Mutating a nanobody against a Burkholderia antitoxin domain

The target is the antitoxin Xre/MbcA/ParS toxin-binding domain-containing protein from the Burkholderia cepacia complex: MKRKGIETSIGTSGFGARPHDFEAFRKMGPLEQRSLIREGMQAIVVERVAKNLLHIPLRTLLSSLGLRNSTILRKISKNKRLSSAESDQIARVLSMFEHAVEVFEDEALAAEWALRPNIELAGLRPLDALDSQPSYDRVHDLLTRITFGLSI

The starting nanobody, numbered sequentially along its chain, is: QVQLQESGGGLVQAGGSLRLSCAASERISRINAMGWFRQGPGKEREFAAAIMKSGGGTYYADSVKGRFTISRDNDKNTVYLQMNSLKPDDTAVYYCAAARRSKYHRSLGGIKLTYWGQGTQVTVSS

This is the structural model for those sequences.
Amino acid sequence: MKRKGIETSIGTSGFGARPHDFEAFRKMGPLEQRSLIREGMQAIVVERVAKNLLHIPLRTLLSSLGLRNSTILRKISKNKRLSSAESDQIARVLSMFEHAVEVFEDEALAAEWALRPNIELAGLRPLDALDSQPSYDRVHDLLTRITFGLSI
Amino acid sequence: QVQLQESGGGLVQAGGSLRLSCAASERISRINAMGWFRQGPGKEREFAAAIMKSGGGTYYADSVKGRFTISRDNDKNTVYLQMNSLKPDDTAVYYCAAARRSKYHRSLGGIKLTYWGQGTQVTVSS
């Protein structure tokens, strides 16, 4: 019987360690996402969301989410995991982005929309409205209304 | 042109359940999204629930989360709204909606065609 510790260490990497993890998140059910958030995502995921999904500087994403630059940068450099609270913020960005891609059927347009101030969000960008459950829910409601031609 | 026919409305006591149905005149698998809106007395029509085309998500207004479930049956060409734990505040005319959109490249106003049913009354008594 072979010990698994040396063969499976890559397979036990946390969420966010690989470029394709965003696709995996989309396929997760709510209870799987809850477990992922409580376990904590790899801190590098924040940089990947900023650069690969939203095409913005890491500092810009951290400011929008109310995350401390020094804390997140240290976690990235040391290959550490995000806290559950930090992971929840990233999960909200991923969920909002997925909904926006469904609505606009274009990842670039979804990212542009998320970064554009919106009068129906009191002038906030959708990305800046994810820091509380009520405002996060309003962003999803807005995307649904856009789907039915009732909002921009 | 998509024609939509709602059914399943009626009078129910608070705490009860109803299931609304919305039959479509064309294949719902080809419609970008279907949903339910409602309009209470003297109020504006408001969103209740939506389901995106196959592979997409479901979305709910805060006032109905956990109590309402939207689903589809592509073979019957029908979208359902299962409404549980009904409250008097859920009293409204419920409208089915279907959104059909063109591919969008550079403009965010891409939703162009929304079709509405005639509505079905739901009345929740205390």

All structures and binding outcomes here are computed, not measured.

What does M52N+A99V do to the starting design? This candidate is predicted to bind much more weakly. In the parent, Met52 in CDR2 lies against the target's Glu102 and Thr147, and Ala99 in CDR3 against its Thr147 and Phe148. The candidate cannot be placed reliably, so its contacts are unknown and neither mutation can be singled out.

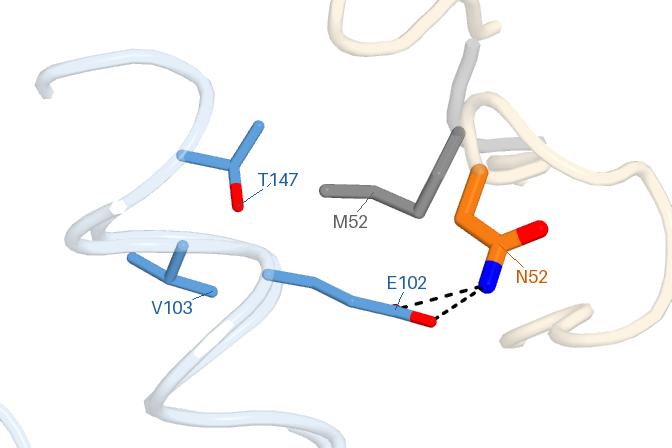
M52N is shown near the target's Glu102, Val103 and Thr147, with the old side chain gray, the new one orange and target residues blue. These views use one predicted model apiece and draw its polar contacts as dashes; the text counts only contacts that most of the models share.

How does Y59N+K103D fare? It is expected to hurt badly. The binder's Tyr59, in CDR2, rests on the target's His99 and hydrogen-bonds to its Glu102, while Lys103 in CDR3 has no lasting contact. Losing the tyrosine is the likelier cause, but there is no dependable model of the complex to check.

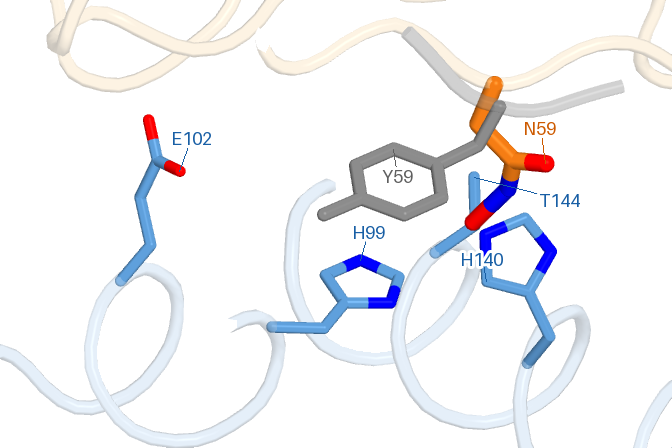
Y59N is shown with the target's His99, Glu102, His140 and Thr144.

What about G109Y+T114V, both in CDR3? The pair is predicted to improve binding and becomes the parent. Tyr109 reaches the target's Ile152, where glycine made no steady contact. Val114 stays against the target's Phe148 but gives up threonine's hydrogen bond to that residue's backbone, and the binder's Arg101 now meets the target's Phe104. Added nonpolar contact may outweigh the lost bond.

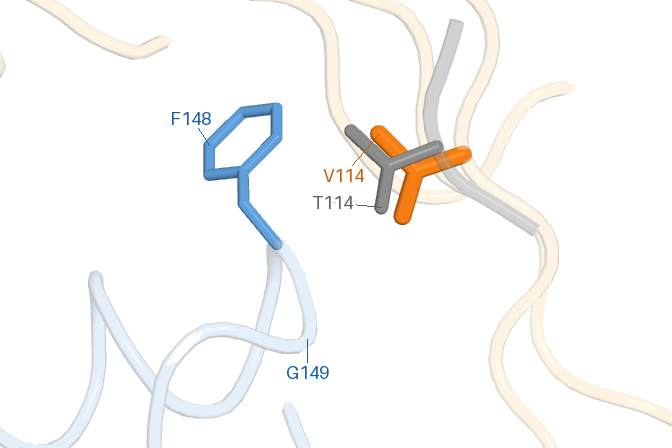
T114V is shown beside the target's Phe148 and Gly149.

What happens with H105R+K112R in the same loop? This candidate is predicted to bind more tightly, and both mutations are carried forward. Lys112 lay against the target's Ile146, whereas Arg112 hydrogen-bonds to the backbone of its Val103 and contacts Val103, Thr147 and Gly149. Arginine's long reach and hydrogen-bond donors plausibly suit this spot. Binder position 105 has no stable contact either way, though its contribution is not tested separately.

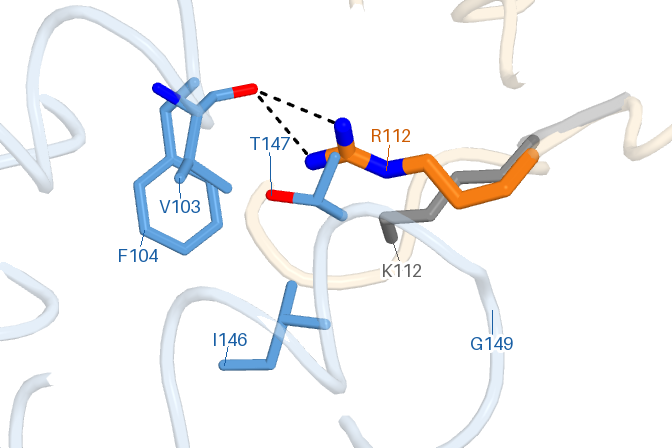
K112R is shown among the target's Val103, Ile146, Thr147 and Gly149.

What do the histidines of Y59H+R112H bring? They are predicted to impair binding severely. His59 keeps the tyrosine's contact with the target's His99 and its hydrogen bond to Glu102. The shorter His112 bonds to the backbone of the target's Thr147 but no longer reaches Val103 or Gly149, and the binder's Met52 loses Val103 and Thr147. The visible losses point toward position 112, without clearing His59.

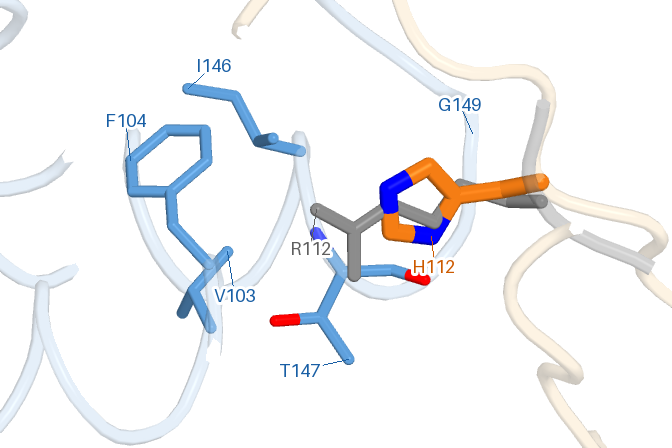
R112H is shown among the target's Val103, Thr147 and Gly149.

What is the effect of Y59F alone? A large loss of binding is predicted. Phenylalanine still rests on the target's His99, but without a hydroxyl it cannot hydrogen-bond to Glu102. The backbone of the binder's Gly57 also loses its bond to that glutamate, suggesting that the hydroxyl helps hold this stretch of CDR2 in place.

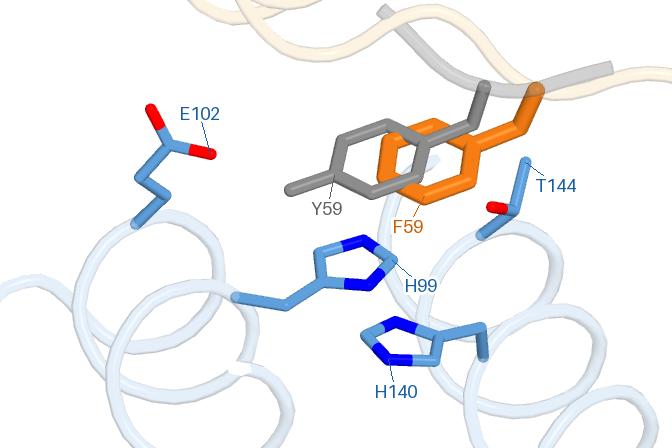
Y59F is shown next to the target's His99 and Glu102.

How does N32F+S107T compare with the parent? It is predicted to bind more weakly. Asn32 in CDR1 hydrogen-bonds to the target's Glu105, whereas Phe32 only lies against Val103, Glu105 and Thr147. Thr107 in CDR3, like the serine, just grazes the target's Leu109. The binder's Arg112 gains a bond to the Ile146 backbone, while its Ala99 loses Thr147. Depriving the glutamate of a polar partner may cost more than the ring adds.

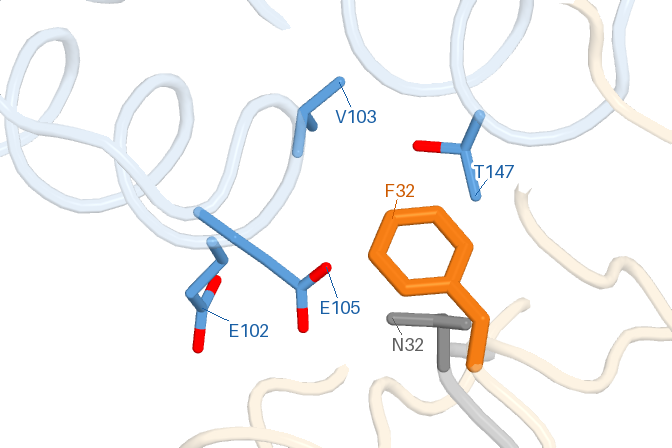
N32F is shown with the target's Val103, Glu105 and Thr147.

What comes of Y59Q? It is expected to hurt considerably. Glutamine contacts the target's His99, His140 and Thr144 but does not reproduce tyrosine's hydrogen bond to Glu102. The binder's Gly57 again loses its bond to Glu102, and Met52 loses Val103. Being polar seems insufficient here without the right reach and shape.

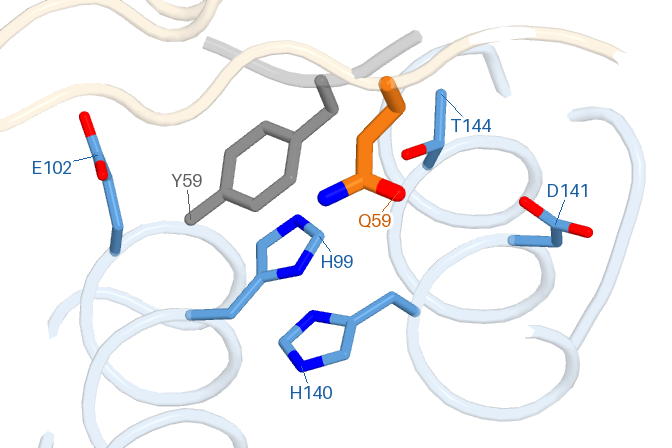
Y59Q is shown with the target's His99, Glu102, His140 and Thr144.

Where does A99K+Y109N lead? This candidate is predicted to bind far more weakly. Lys99 bonds to the backbone of the target's Val103 and keeps Thr147, but loses alanine's contact with Phe148. Asn109 gives up both Ile152 and the hydrogen bond Tyr109 makes to the target's Arg116. The binder's Asn32 and Ser102 gain hydrogen bonds, but its Lys53 loses a salt bridge to Glu105, Met52 loses Thr147 and Leu108 loses Phe104. The new polar contacts apparently cannot repay those losses.

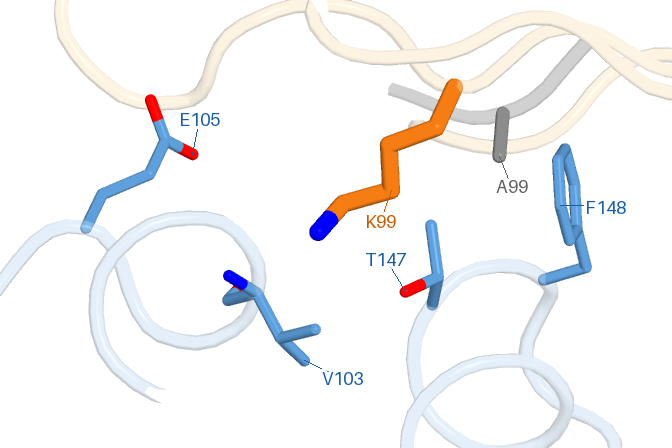
A99K is shown near the target's Val103, Thr147 and Phe148.

And Y59L? It is predicted to impair binding sharply, and no trustworthy bound arrangement emerges. Leucine is hydrophobic, but it has neither the ring that rests on the target's His99 nor the hydroxyl that bonds to Glu102, which probably explains the result.

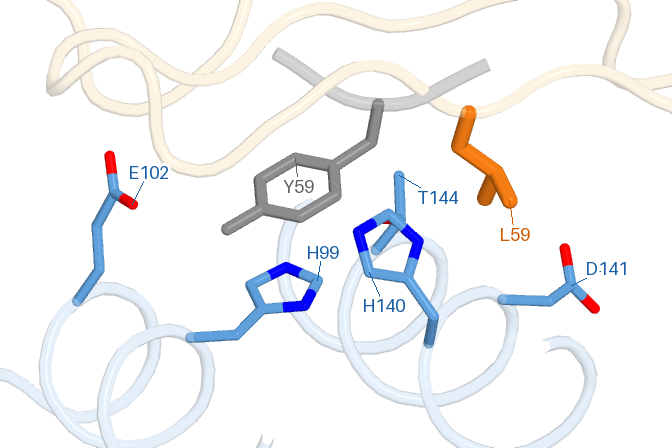
Y59L is shown near the target's His99 and Glu102.

What follows from R101A+L108T in CDR3? The pair is expected to hurt a great deal. Arg101 lightly brushes the target's Val103, Phe104 and Glu105, and alanine makes no lasting contact. Leu108 sits against the target's Phe104, Leu109, Glu112 and Trp113, while the smaller threonine only skims Phe104 and Leu109. The binder's Tyr109 picks up Phe104 and Trp113. Either mutation could account for the decline.

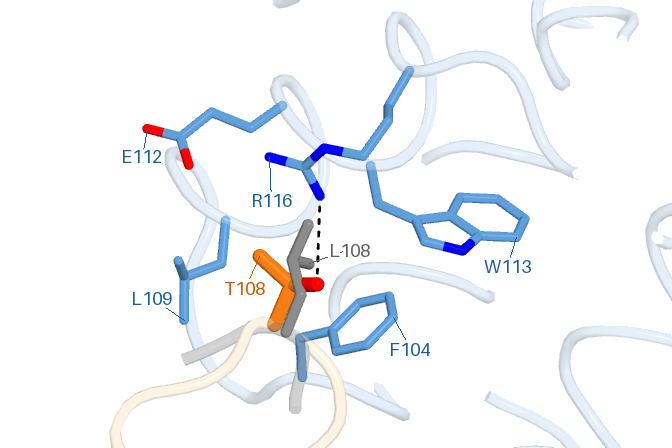
L108T is shown facing the target's Phe104, Leu109, Glu112 and Trp113.

How does N32L+Y59P turn out? Binding is predicted to be much weaker. Leu32 lies against the target's Glu105 and Thr147 without asparagine's hydrogen bond, and Pro59 contacts Thr144 in place of His99 and Glu102. The binder's Met52 also loses Val103. Its Asp62 moves away from the like-charged Asp137 of the target, but any relief seems small beside leaving both glutamates short of a partner.

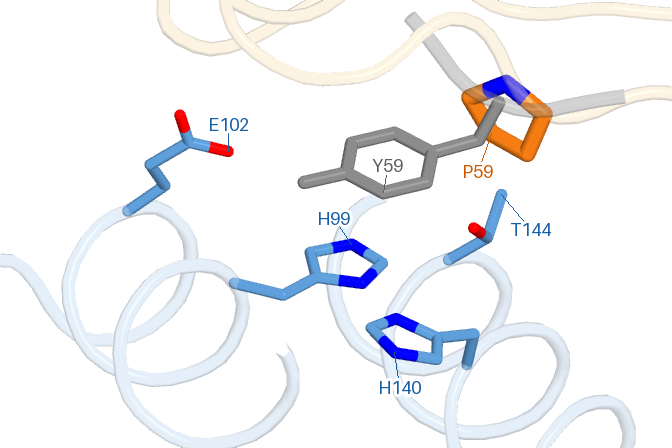
Y59P is shown with the target's His99, Glu102 and Thr144.

What does M52Y change? It is expected to help, and this candidate becomes the parent. Tyr52 keeps methionine's contacts with the target's Glu102, Val103 and Thr147, adds His99, and hydrogen-bonds to His99 and Thr147. The binder's Asn32 and Arg101 also gain bonds to the backbones of Glu102 and Phe104, respectively. A ring with a polar tip appears to suit this partly polar site between target helices.

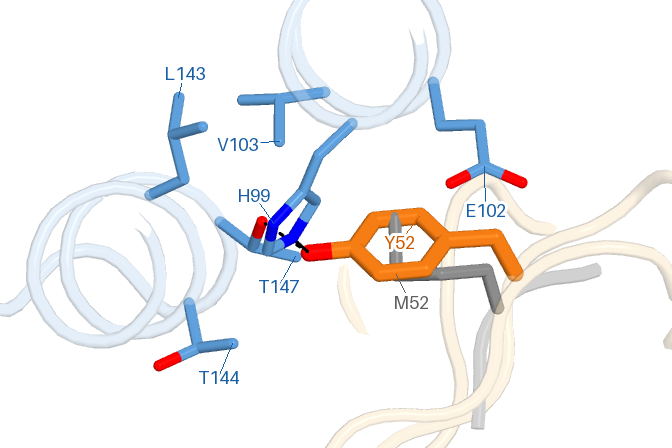
M52Y is shown among the target's His99, Glu102, Val103 and Thr147.

What happens with L108S? Predicted binding is essentially unchanged, and the parent stays. Leucine contacts the target's Phe104, Leu109, Glu112, Trp113 and Arg116, while serine only brushes Leu109. The neighboring Tyr109 of the binder leaves Ile152, settles against Phe104 and Leu109, and bonds to the Trp113 backbone, perhaps compensating. This hints that R101A mattered in R101A+L108T, although both the parent and the replacement differ.

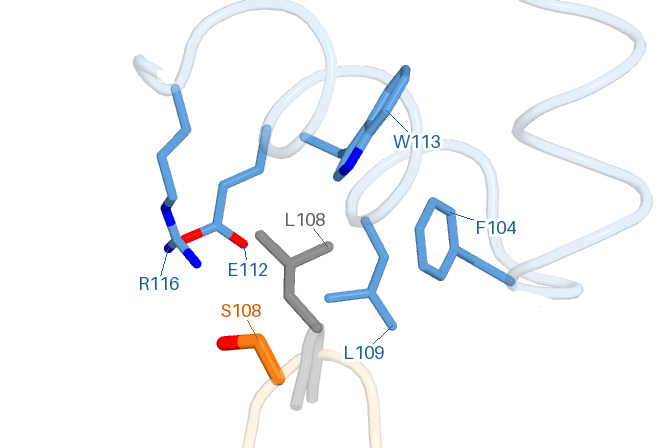
L108S is shown facing the target's Phe104, Leu109, Trp113 and Arg116.

How does G35H+R101Y perform? It is predicted to impair binding heavily, and the candidate's position on the target is uncertain. In the parent, Gly35 in CDR1 sits just within reach of the target's Phe148, so histidine may crowd that ring. Arg101 lies against the target's Phe104, bonds to its backbone and forms a salt bridge with Glu105, which neutral tyrosine cannot do. Either change could be responsible.

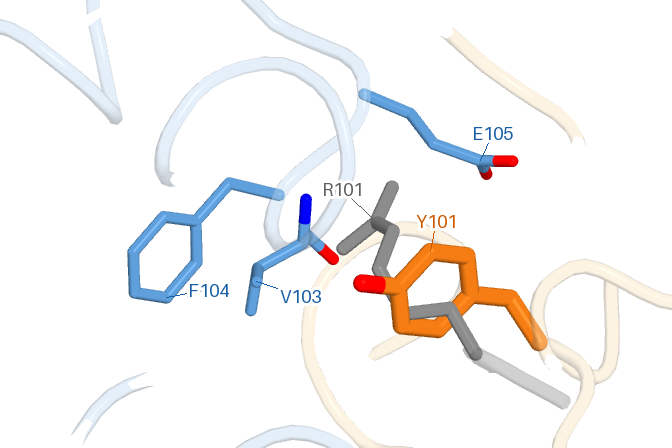
R101Y is shown laid onto the parent's pose, near the target's Val103, Phe104 and Glu105.

What about A33M+S107L? This pair is expected to hurt substantially. Ala33 in CDR1 lightly meets the target's Thr147 and Phe148, whereas methionine extends to Val103, Glu105 and Thr147. Leu107 loses serine's faint contact with the target's Leu109. The binder also loses the Asn32 bond to the Glu102 backbone, the Lys53 salt bridge to Glu105 and the Leu108 contact with Phe104, so the added bulk may displace useful neighbors.

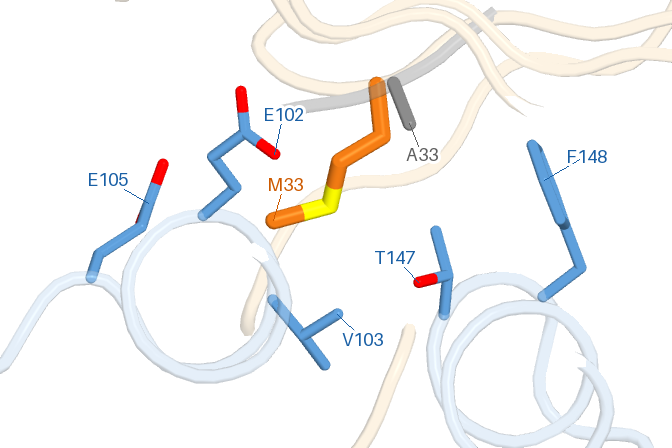
A33M is shown with the target's Val103, Glu105, Thr147 and Phe148.

The best design overall carries M52Y+H105R+G109Y+K112R+T114V. It has a confidently modelled interface and is predicted to bind much more tightly than the starting nanobody.

Its sequence is: QVQLQESGGGLVQAGGSLRLSCAASERISRINAMGWFRQGPGKEREFAAAIYKSGGGTYYADSVKGRFTISRDNDKNTVYLQMNSLKPDDTAVYYCAAARRSKYRRSLYGIRLVYWGQGTQVTVSS

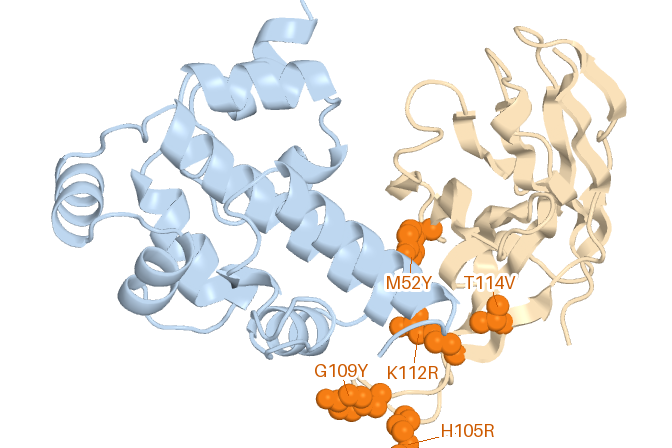
The whole final complex is shown with the target pale blue, the binder pale orange and the side chains that differ from the start as orange spheres.

What does this target want from a binder? The predictions favor tyrosines at binder positions 52 and 59, combining ring contact with hydrogen bonds around the target's His99, Glu102 and Thr147. Every candidate replacing Tyr59 is predicted to bind far more weakly, even when only the hydroxyl is removed. The target's Glu105 favors polar or positive partners, supplied by Asn32, Lys53 and Arg101, and the binder's Arg112 suits the Val103 backbone.

Around the target's Phe148, the models favor a nonpolar surround made of the binder's Phe37, Ala50, Ala97, Ala99 and Val114. The binder's Leu108 and Tyr109 cover the target's Phe104, Trp113 and Ile152, though serine is tolerated at 108 with that tyrosine beside it. The predictions argue against removing hydrogen-bond partners from the target's Glu102 and Glu105 and, less firmly because those mutations came in pairs, against enlarging the binder's Ala33, Gly35 or Ala99.